Nanobody substitutions against a DUF5678 domain-containing protein

The target was a DUF5678 domain-containing protein from Cyanophyceae.

Target sequence: MSMSEISVEELAGILEKDNQWLADHYDDLIQKYPGKTVAIENGEVVAVGNDYGDVYRPFLKEKRLVMPLVVEVPHPDDRHDGVLLSFR

Starting nanobody, numbered sequentially along the chain: QVQLVESGGGLVQAGGSLRLSCAASGSSFIILLTGWYRQAPGKQRELVAVIVNKFNTYYADSVEGRSTISSDNAKNTVYLQLSSLKPEDTAVYYCNANVLNPGGGVSLEEYWGQGTQVTVSS

This is the structural model for those sequences.
Amino acid sequence: MSMSEISVEELAGILEKDNQWLADHYDDLIQKYPGKTVAIENGEVVAVGNDYGDVYRPFLKEKRLVMPLVVEVPHPDDRHDGVLLSFR
Amino acid sequence: QVQLVESGGGLVQAGGSLRLSCAASGSSFIILLTGWYRQAPGKQRELVAVIVNKFNTYYADSVEGRSTISSDNAKNTVYLQLSSLKPEDTAVYYCNANVLNPGGGVSLEEYWGQGTQVTVSS
């Protein structure tokens, strides 16, 4: 279970960069992938699926130290309602 | 517009356990990252644990094996369970969230809670 070979500071930097990319491209994602779940890594959409499980499962098989950022993309009509937290 | 409220701190004897809670409230935001930090008197704030993608958990070496971060999506709450507490765990614990604000101009915003004191006695 320990993936301590990456420092917490390194992890935080990777996640911050991906979060900023997501913020910069959120409108584009809504246009391209409405209602989908996407995985984001290094400024790219690297997977698309219908839910977290569909998107996440292949990456678990790769035994990565850092997983891509996985986000549910709303439909344009639901954009302003948002999800308060992405803990679903 | 997002508020983070920590709770669950207190005074506990060494070897004991506490569960800290970070409840998020507000409107129309997506929380991308939730982390727990702590700051002891005279020390720099340090990252304790992070939960990403609802499932990915990462821990600082200082609490590895003695802590669990988890979430309850129905309550918009993230928890930090601390066990086998030591006097050196005494600190104010803060939760932190990076929040995607999807308004007309999408922005990434950072929010902090007020902190909850954890004091571990010998």

All structures and all statements about binding here come from computation, not from measurement.

Tyr58Phe, in the nanobody's CDR2, scored below the starting design, which served as the first template. The substitution kept the aromatic ring and removed its hydroxyl. Neither design could be placed on the target with confidence, so the difference could not be traced to any contact.

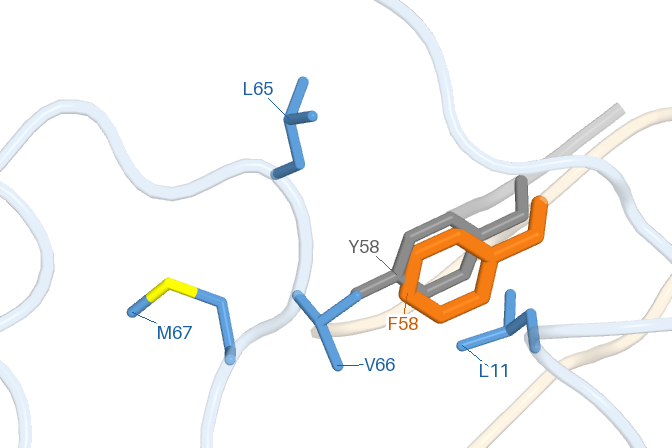
Tyr58Phe beside target Leu11, Val66 and Met67, with the old side chain in gray, the new one in orange and target residues in blue. Each close-up shows one of several predicted models, with close polar atoms joined by dashes; the discussion ignores those that don't recur across predictions.

Phe55Asp, also in CDR2, was inferior by the score. It exchanged a large hydrophobic ring for a short, negatively charged side chain, which is costly to bury. With the binding mode uncertain before and after, there was no telling whether that cost applied here.

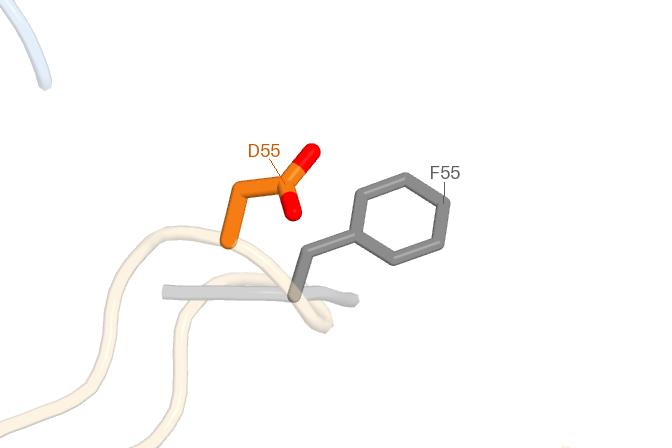
Phe55Asp, with the old binder overlaid on the new pose and no target residue near enough to draw.

Ser28Tyr + Tyr58Val was predicted to destabilize the complex. The pair added an aromatic ring to CDR1 and took one from CDR2. The model again offered no dependable arrangement, and the effects of the two substitutions could not be separated.

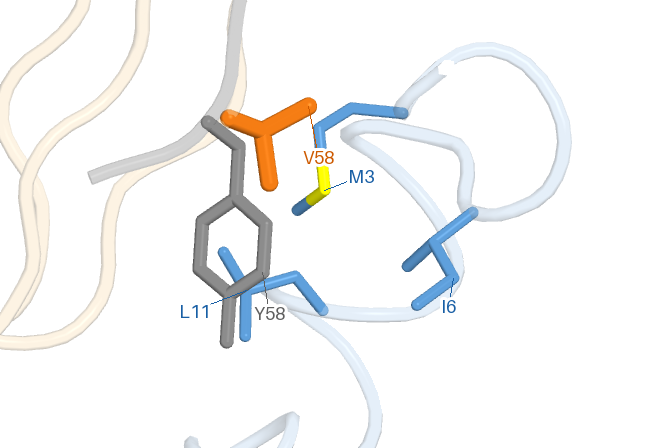
Tyr58Val from this pair near target Met3, Ile6 and Leu11, with the old binder overlaid on the new pose.

Lys54Asn scored below the template. A long, positively charged CDR2 side chain became a short, neutral amide. There were no reliable contacts to compare, but simply removing the charge was not enough to help.

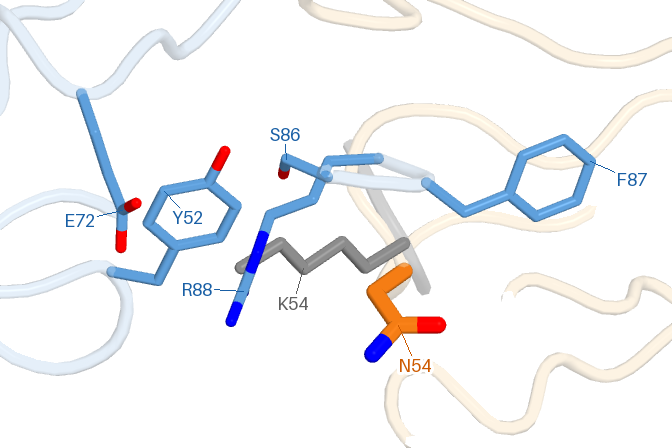
Lys54Asn with target Tyr52, Glu72, Phe87 and Arg88.

With Phe55Pro, the nanobody was inferior by the score. Proline restricts the backbone and lacks an amide hydrogen, so it could have altered the CDR2 loop as well as removing the aromatic ring. The placement remained too uncertain to check this.

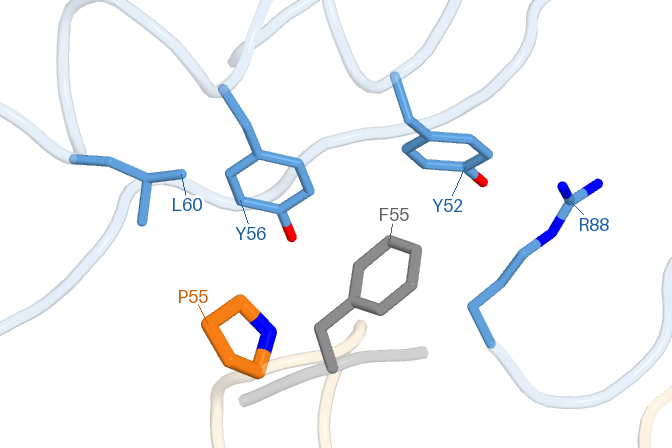
Phe55Pro with target Tyr52, Tyr56, Leu60 and Arg88.

Tyr58Val on its own was predicted to destabilize the complex. Valine is hydrophobic, but it has neither the reach nor the hydroxyl of tyrosine. No trustworthy contacts explained the result, although it showed that this substitution was unfavorable even without Ser28Tyr.

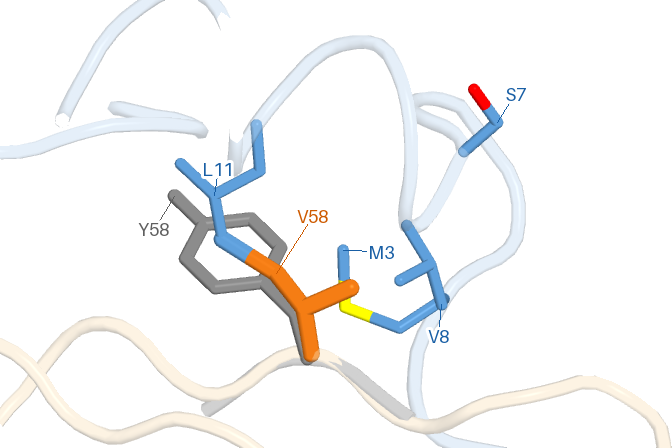
Tyr58Val near target Met3, Val8 and Leu11, with the old binder overlaid on the new pose.

Lys54Phe was predicted to stabilize the complex and became the template. The lysine design had no well-defined position on the target, whereas the new phenylalanine lay against target Tyr52, Phe87 and Arg88. Two aromatic rings and the flat end of an arginine make suitable neighbors for a phenyl ring, while a lysine could be repelled by that arginine. Since neutral asparagine had not helped, the gain probably came from the added aromatic surface more than from the loss of charge.

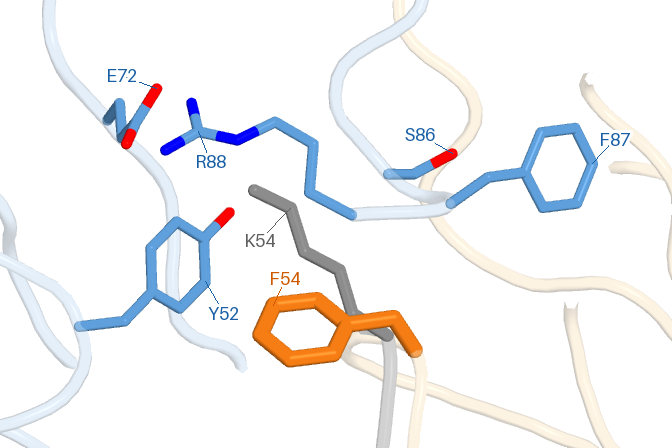
Lys54Phe with target Tyr52, Glu72, Phe87 and Arg88.

Leu33Phe + Tyr58Phe scored far below the new template. In the template, CDR1 Leu33 rested on target Leu15, while nanobody Tyr58 packed against target Leu11 and Val66 and hydrogen-bonded to the backbone of Met67. The variant no longer docked convincingly. A phenylalanine at 58 has no hydroxyl to offer that backbone, and a ring at 33 may have crowded Leu15, but the pair did not reveal how much each contributed.

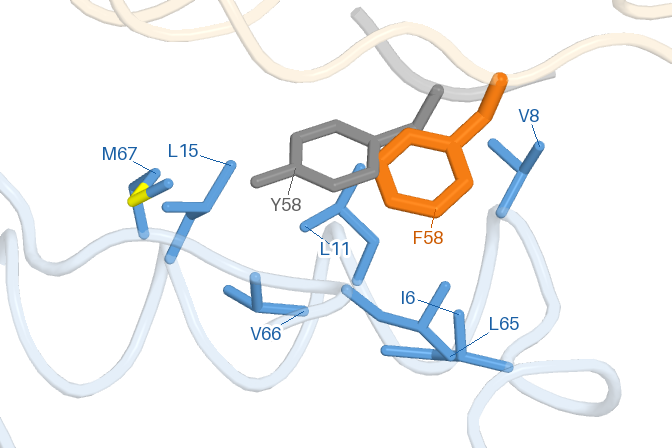
Tyr58Phe from this pair with target Leu11, Leu15, Val66 and Met67.

Ile30Glu, in CDR1, was inferior by the score. The isoleucine had only grazed target Tyr26 and Val83, and with glutamate the placement became unreliable. So light a contact hardly explained the result by itself. One possibility was that a carboxylate was poorly accommodated beside these largely nonpolar side chains.

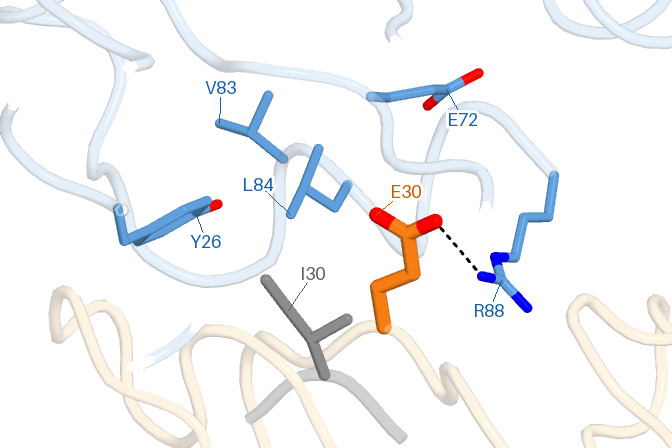
Ile30Glu with target Tyr26, Glu72, Val83 and Leu84.

Phe55Tyr scored below the template. Nanobody Phe55 had packed against Tyr56 on a target helix, and adding a single hydroxyl left the complex without a clear binding mode. The hydroxyl may have lacked room or a hydrogen-bond partner. Together with the aspartate and proline results, this suggested a preference for a plain, nonpolar ring.

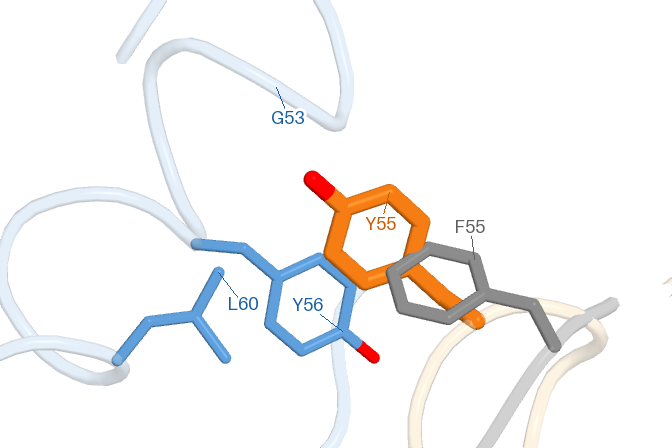
Phe55Tyr with target Gly53, Tyr56 and Leu60.

Val106Ile, in CDR3, was predicted to destabilize the complex substantially. The valine had sat against Ala23 and Tyr26, which lie about a turn apart on a target helix. Isoleucine is only one carbon larger, yet the model could no longer settle on an arrangement. A close fit over the small alanine may have left no space for that carbon.

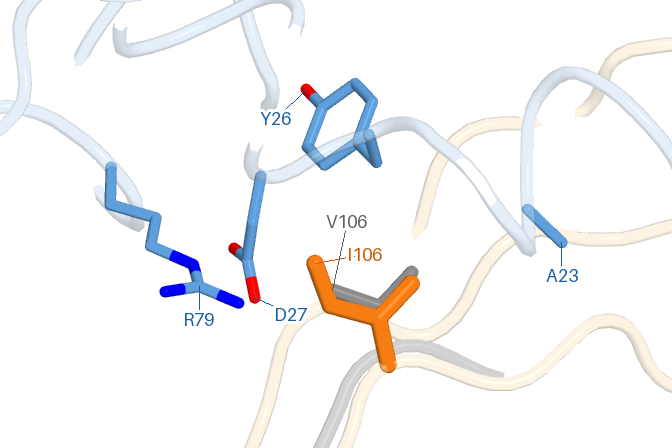
Val106Ile with target Ala23, Tyr26, Asp27 and Arg79.

Tyr58His was far inferior by the score. The tyrosine's packing on target Leu11 and Val66, and its hydrogen bond to the Met67 backbone, gave way to an uncertain pose. Histidine is aromatic and can form hydrogen bonds, but it is shorter and more polar. With phenylalanine and valine also unfavorable, the site seemed to need both a full-sized ring for packing and a hydroxyl at its tip.

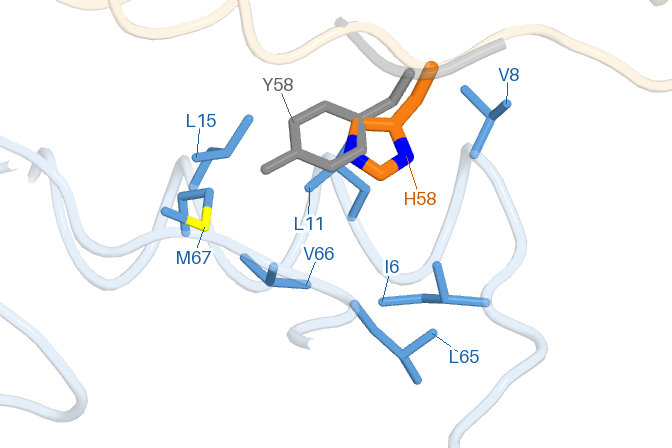
Tyr58His with target Leu11, Leu15, Val66 and Met67.

Thr34Val + Phe55Leu scored below the template. CDR1 Thr34 had made no consistent contact with the target, while Phe55 had lain against target Tyr56, and the variant had no dependable placement. Leucine keeps the hydrophobicity of phenylalanine without its flat face. Loss of the ring would fit the other results at 55, but leucine was not tested alone.

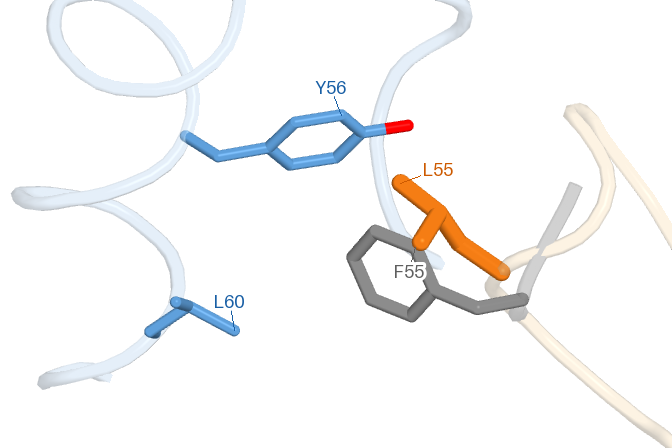
Phe55Leu from this pair with target Tyr56 and Leu60.

Leu33Gln + Thr34Val was predicted to stabilize the complex substantially and became the template. Gln33 kept the packing on target Leu15 that leucine had provided and added a hydrogen bond to target Asn19. Glutamine suits such a boundary, since its methylene groups can cover a nonpolar residue while its amide pairs with a polar one. Val34, with a methyl in place of the threonine hydroxyl, now packed on target Phe87.

Other contacts changed too. Nanobody Ser28 gained a hydrogen bond to the backbone of target Val83, and Tyr58 reached target Met1 and Met3. Nanobody Leu47 left target Glu9, Asn98 lost its hydrogen bond to target Asn19, and a close approach of like charges between nanobody Glu110 and target Glu16 disappeared. Asn19 had thus changed partners as part of a wider adjustment. Neither substitution was tested alone, so the credit belonged to the pair, and both were carried forward with Phe54.

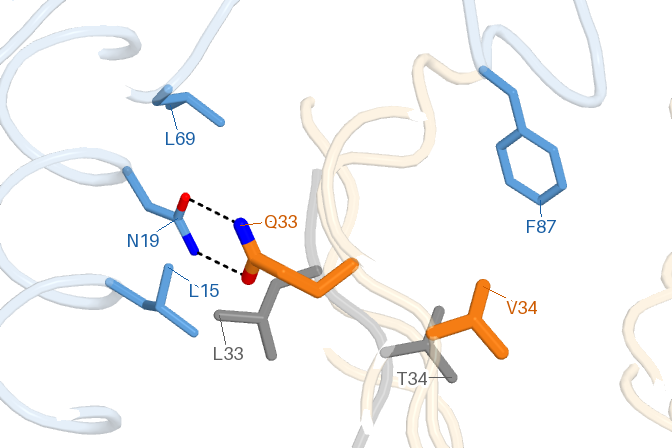
Leu33Gln + Thr34Val with target Leu15, Asn19, Leu69 and Phe87.

Ser28Asp + Val52Ala scored far below that template. Nanobody Ser28 had packed on target Gly82 and Val83 and hydrogen-bonded to the Val83 backbone. Asp28 lost that bond and only brushed target Asp81, Gly82 and Leu84, possibly because the two aspartates repelled each other. In CDR2, Ala52 still touched target Leu15, though with a smaller side chain than valine. The nanobody shifted, bringing Pro102 onto target Tyr26 but separating Phe55 from target Tyr52, Asn56 from target Tyr56 and Tyr58 from target Met1. Either substitution could have caused the movement.

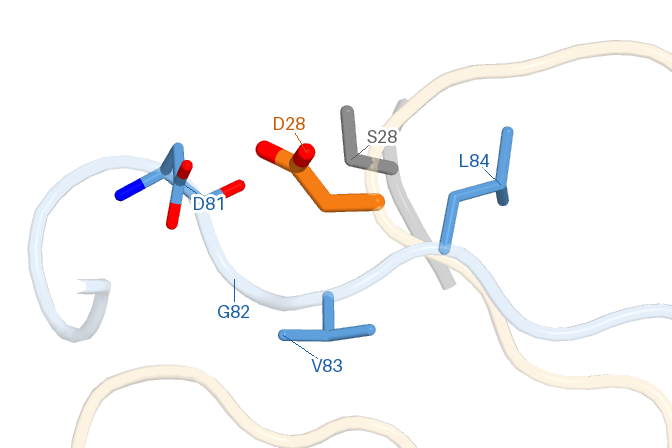
Ser28Asp from this pair with target Asp81, Gly82, Val83 and Leu84.

Val106Thr was far inferior by the score. Threonine, similar in shape to valine, stayed against target Ala23 and Tyr26 and added a hydrogen bond to target Asp27. However, the pose moved, and the nanobody lost the Ser28 hydrogen bond to target Val83, the Phe55 contact with target Tyr52 and the Tyr58 contact with target Met1. The local gain apparently came at the expense of the fit elsewhere. Taken with the isoleucine result, this suggested that the position needed both the size and the nonpolar character of valine.

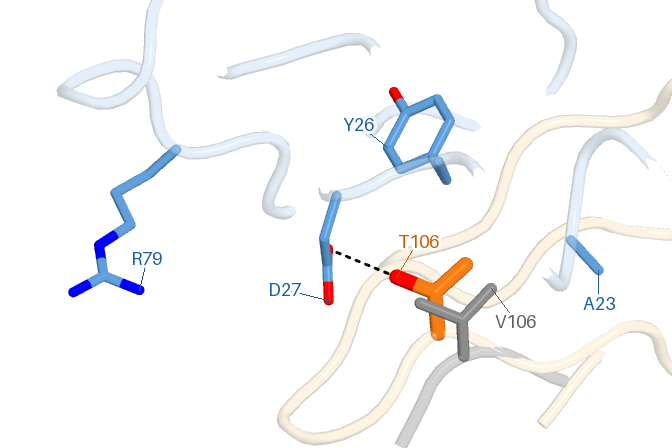
Val106Thr with target Ala23, Tyr26, Asp27 and Arg79.

The best design overall carried Leu33Gln + Thr34Val + Lys54Phe. It scored far above the starting nanobody, and its predicted interface was of moderate confidence.

Final sequence: QVQLVESGGGLVQAGGSLRLSCAASGSSFIILQVGWYRQAPGKQRELVAVIVNFFNTYYADSVEGRSTISSDNAKNTVYLQLSSLKPEDTAVYYCNANVLNPGGGVSLEEYWGQGTQVTVSS

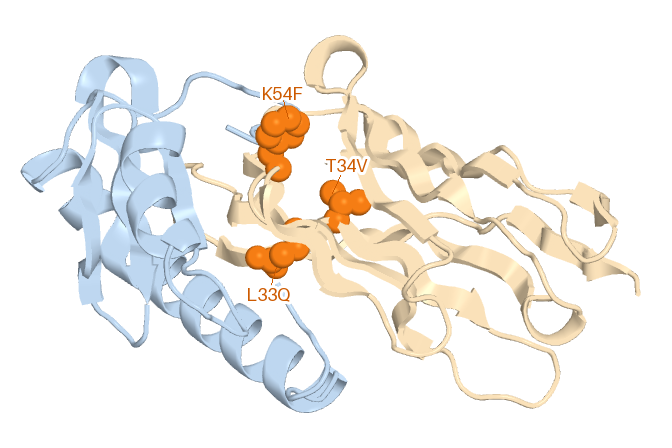
The whole final complex, with the target in pale blue, the nanobody in pale orange and the side chains that differ from the start as orange spheres.

For this target, the predictions favored a largely hydrophobic interface with a few well-placed, neutral hydrogen-bonding groups. Target Phe87, near the C-terminus, was a focus of the packing, surrounded by nanobody Ile31, Val34 and Phe54 and framework residues Ser71, Asn73 and Val78. An aromatic ring at 54 was the one single substitution that improved the score. Along the target's helical surface, the favored arrangement was glutamine at 33, tested together with valine at 34, to span Leu15 and Asn19, and a compact valine at 106 over Ala23 and Tyr26. Nanobody Leu32, Leu100 and Leu108 covered more of that surface but were never varied.

In CDR2, the predictions favored phenylalanine at 55 against target Tyr52 and Tyr56, and tyrosine at 58 to pack on Leu11 and Val66 while bonding to the Met67 backbone. Nanobody Asn53 and Asn56, also untested, hydrogen-bonded to target Tyr56. In CDR1, a small serine at 28 bonded to the target's Val83 backbone and a nonpolar Ile30 met target Tyr26, although replacements at 28 were only tried in pairs.

The changes to avoid, by these predictions, were acidic side chains at 30 and 55, and possibly at 28, any of the tested replacements for Phe55 or Tyr58, and a larger or more polar residue at 106. Even a conservative substitution could unsettle the modelled complex, and a new hydrogen bond was no advantage when contacts elsewhere were lost with it.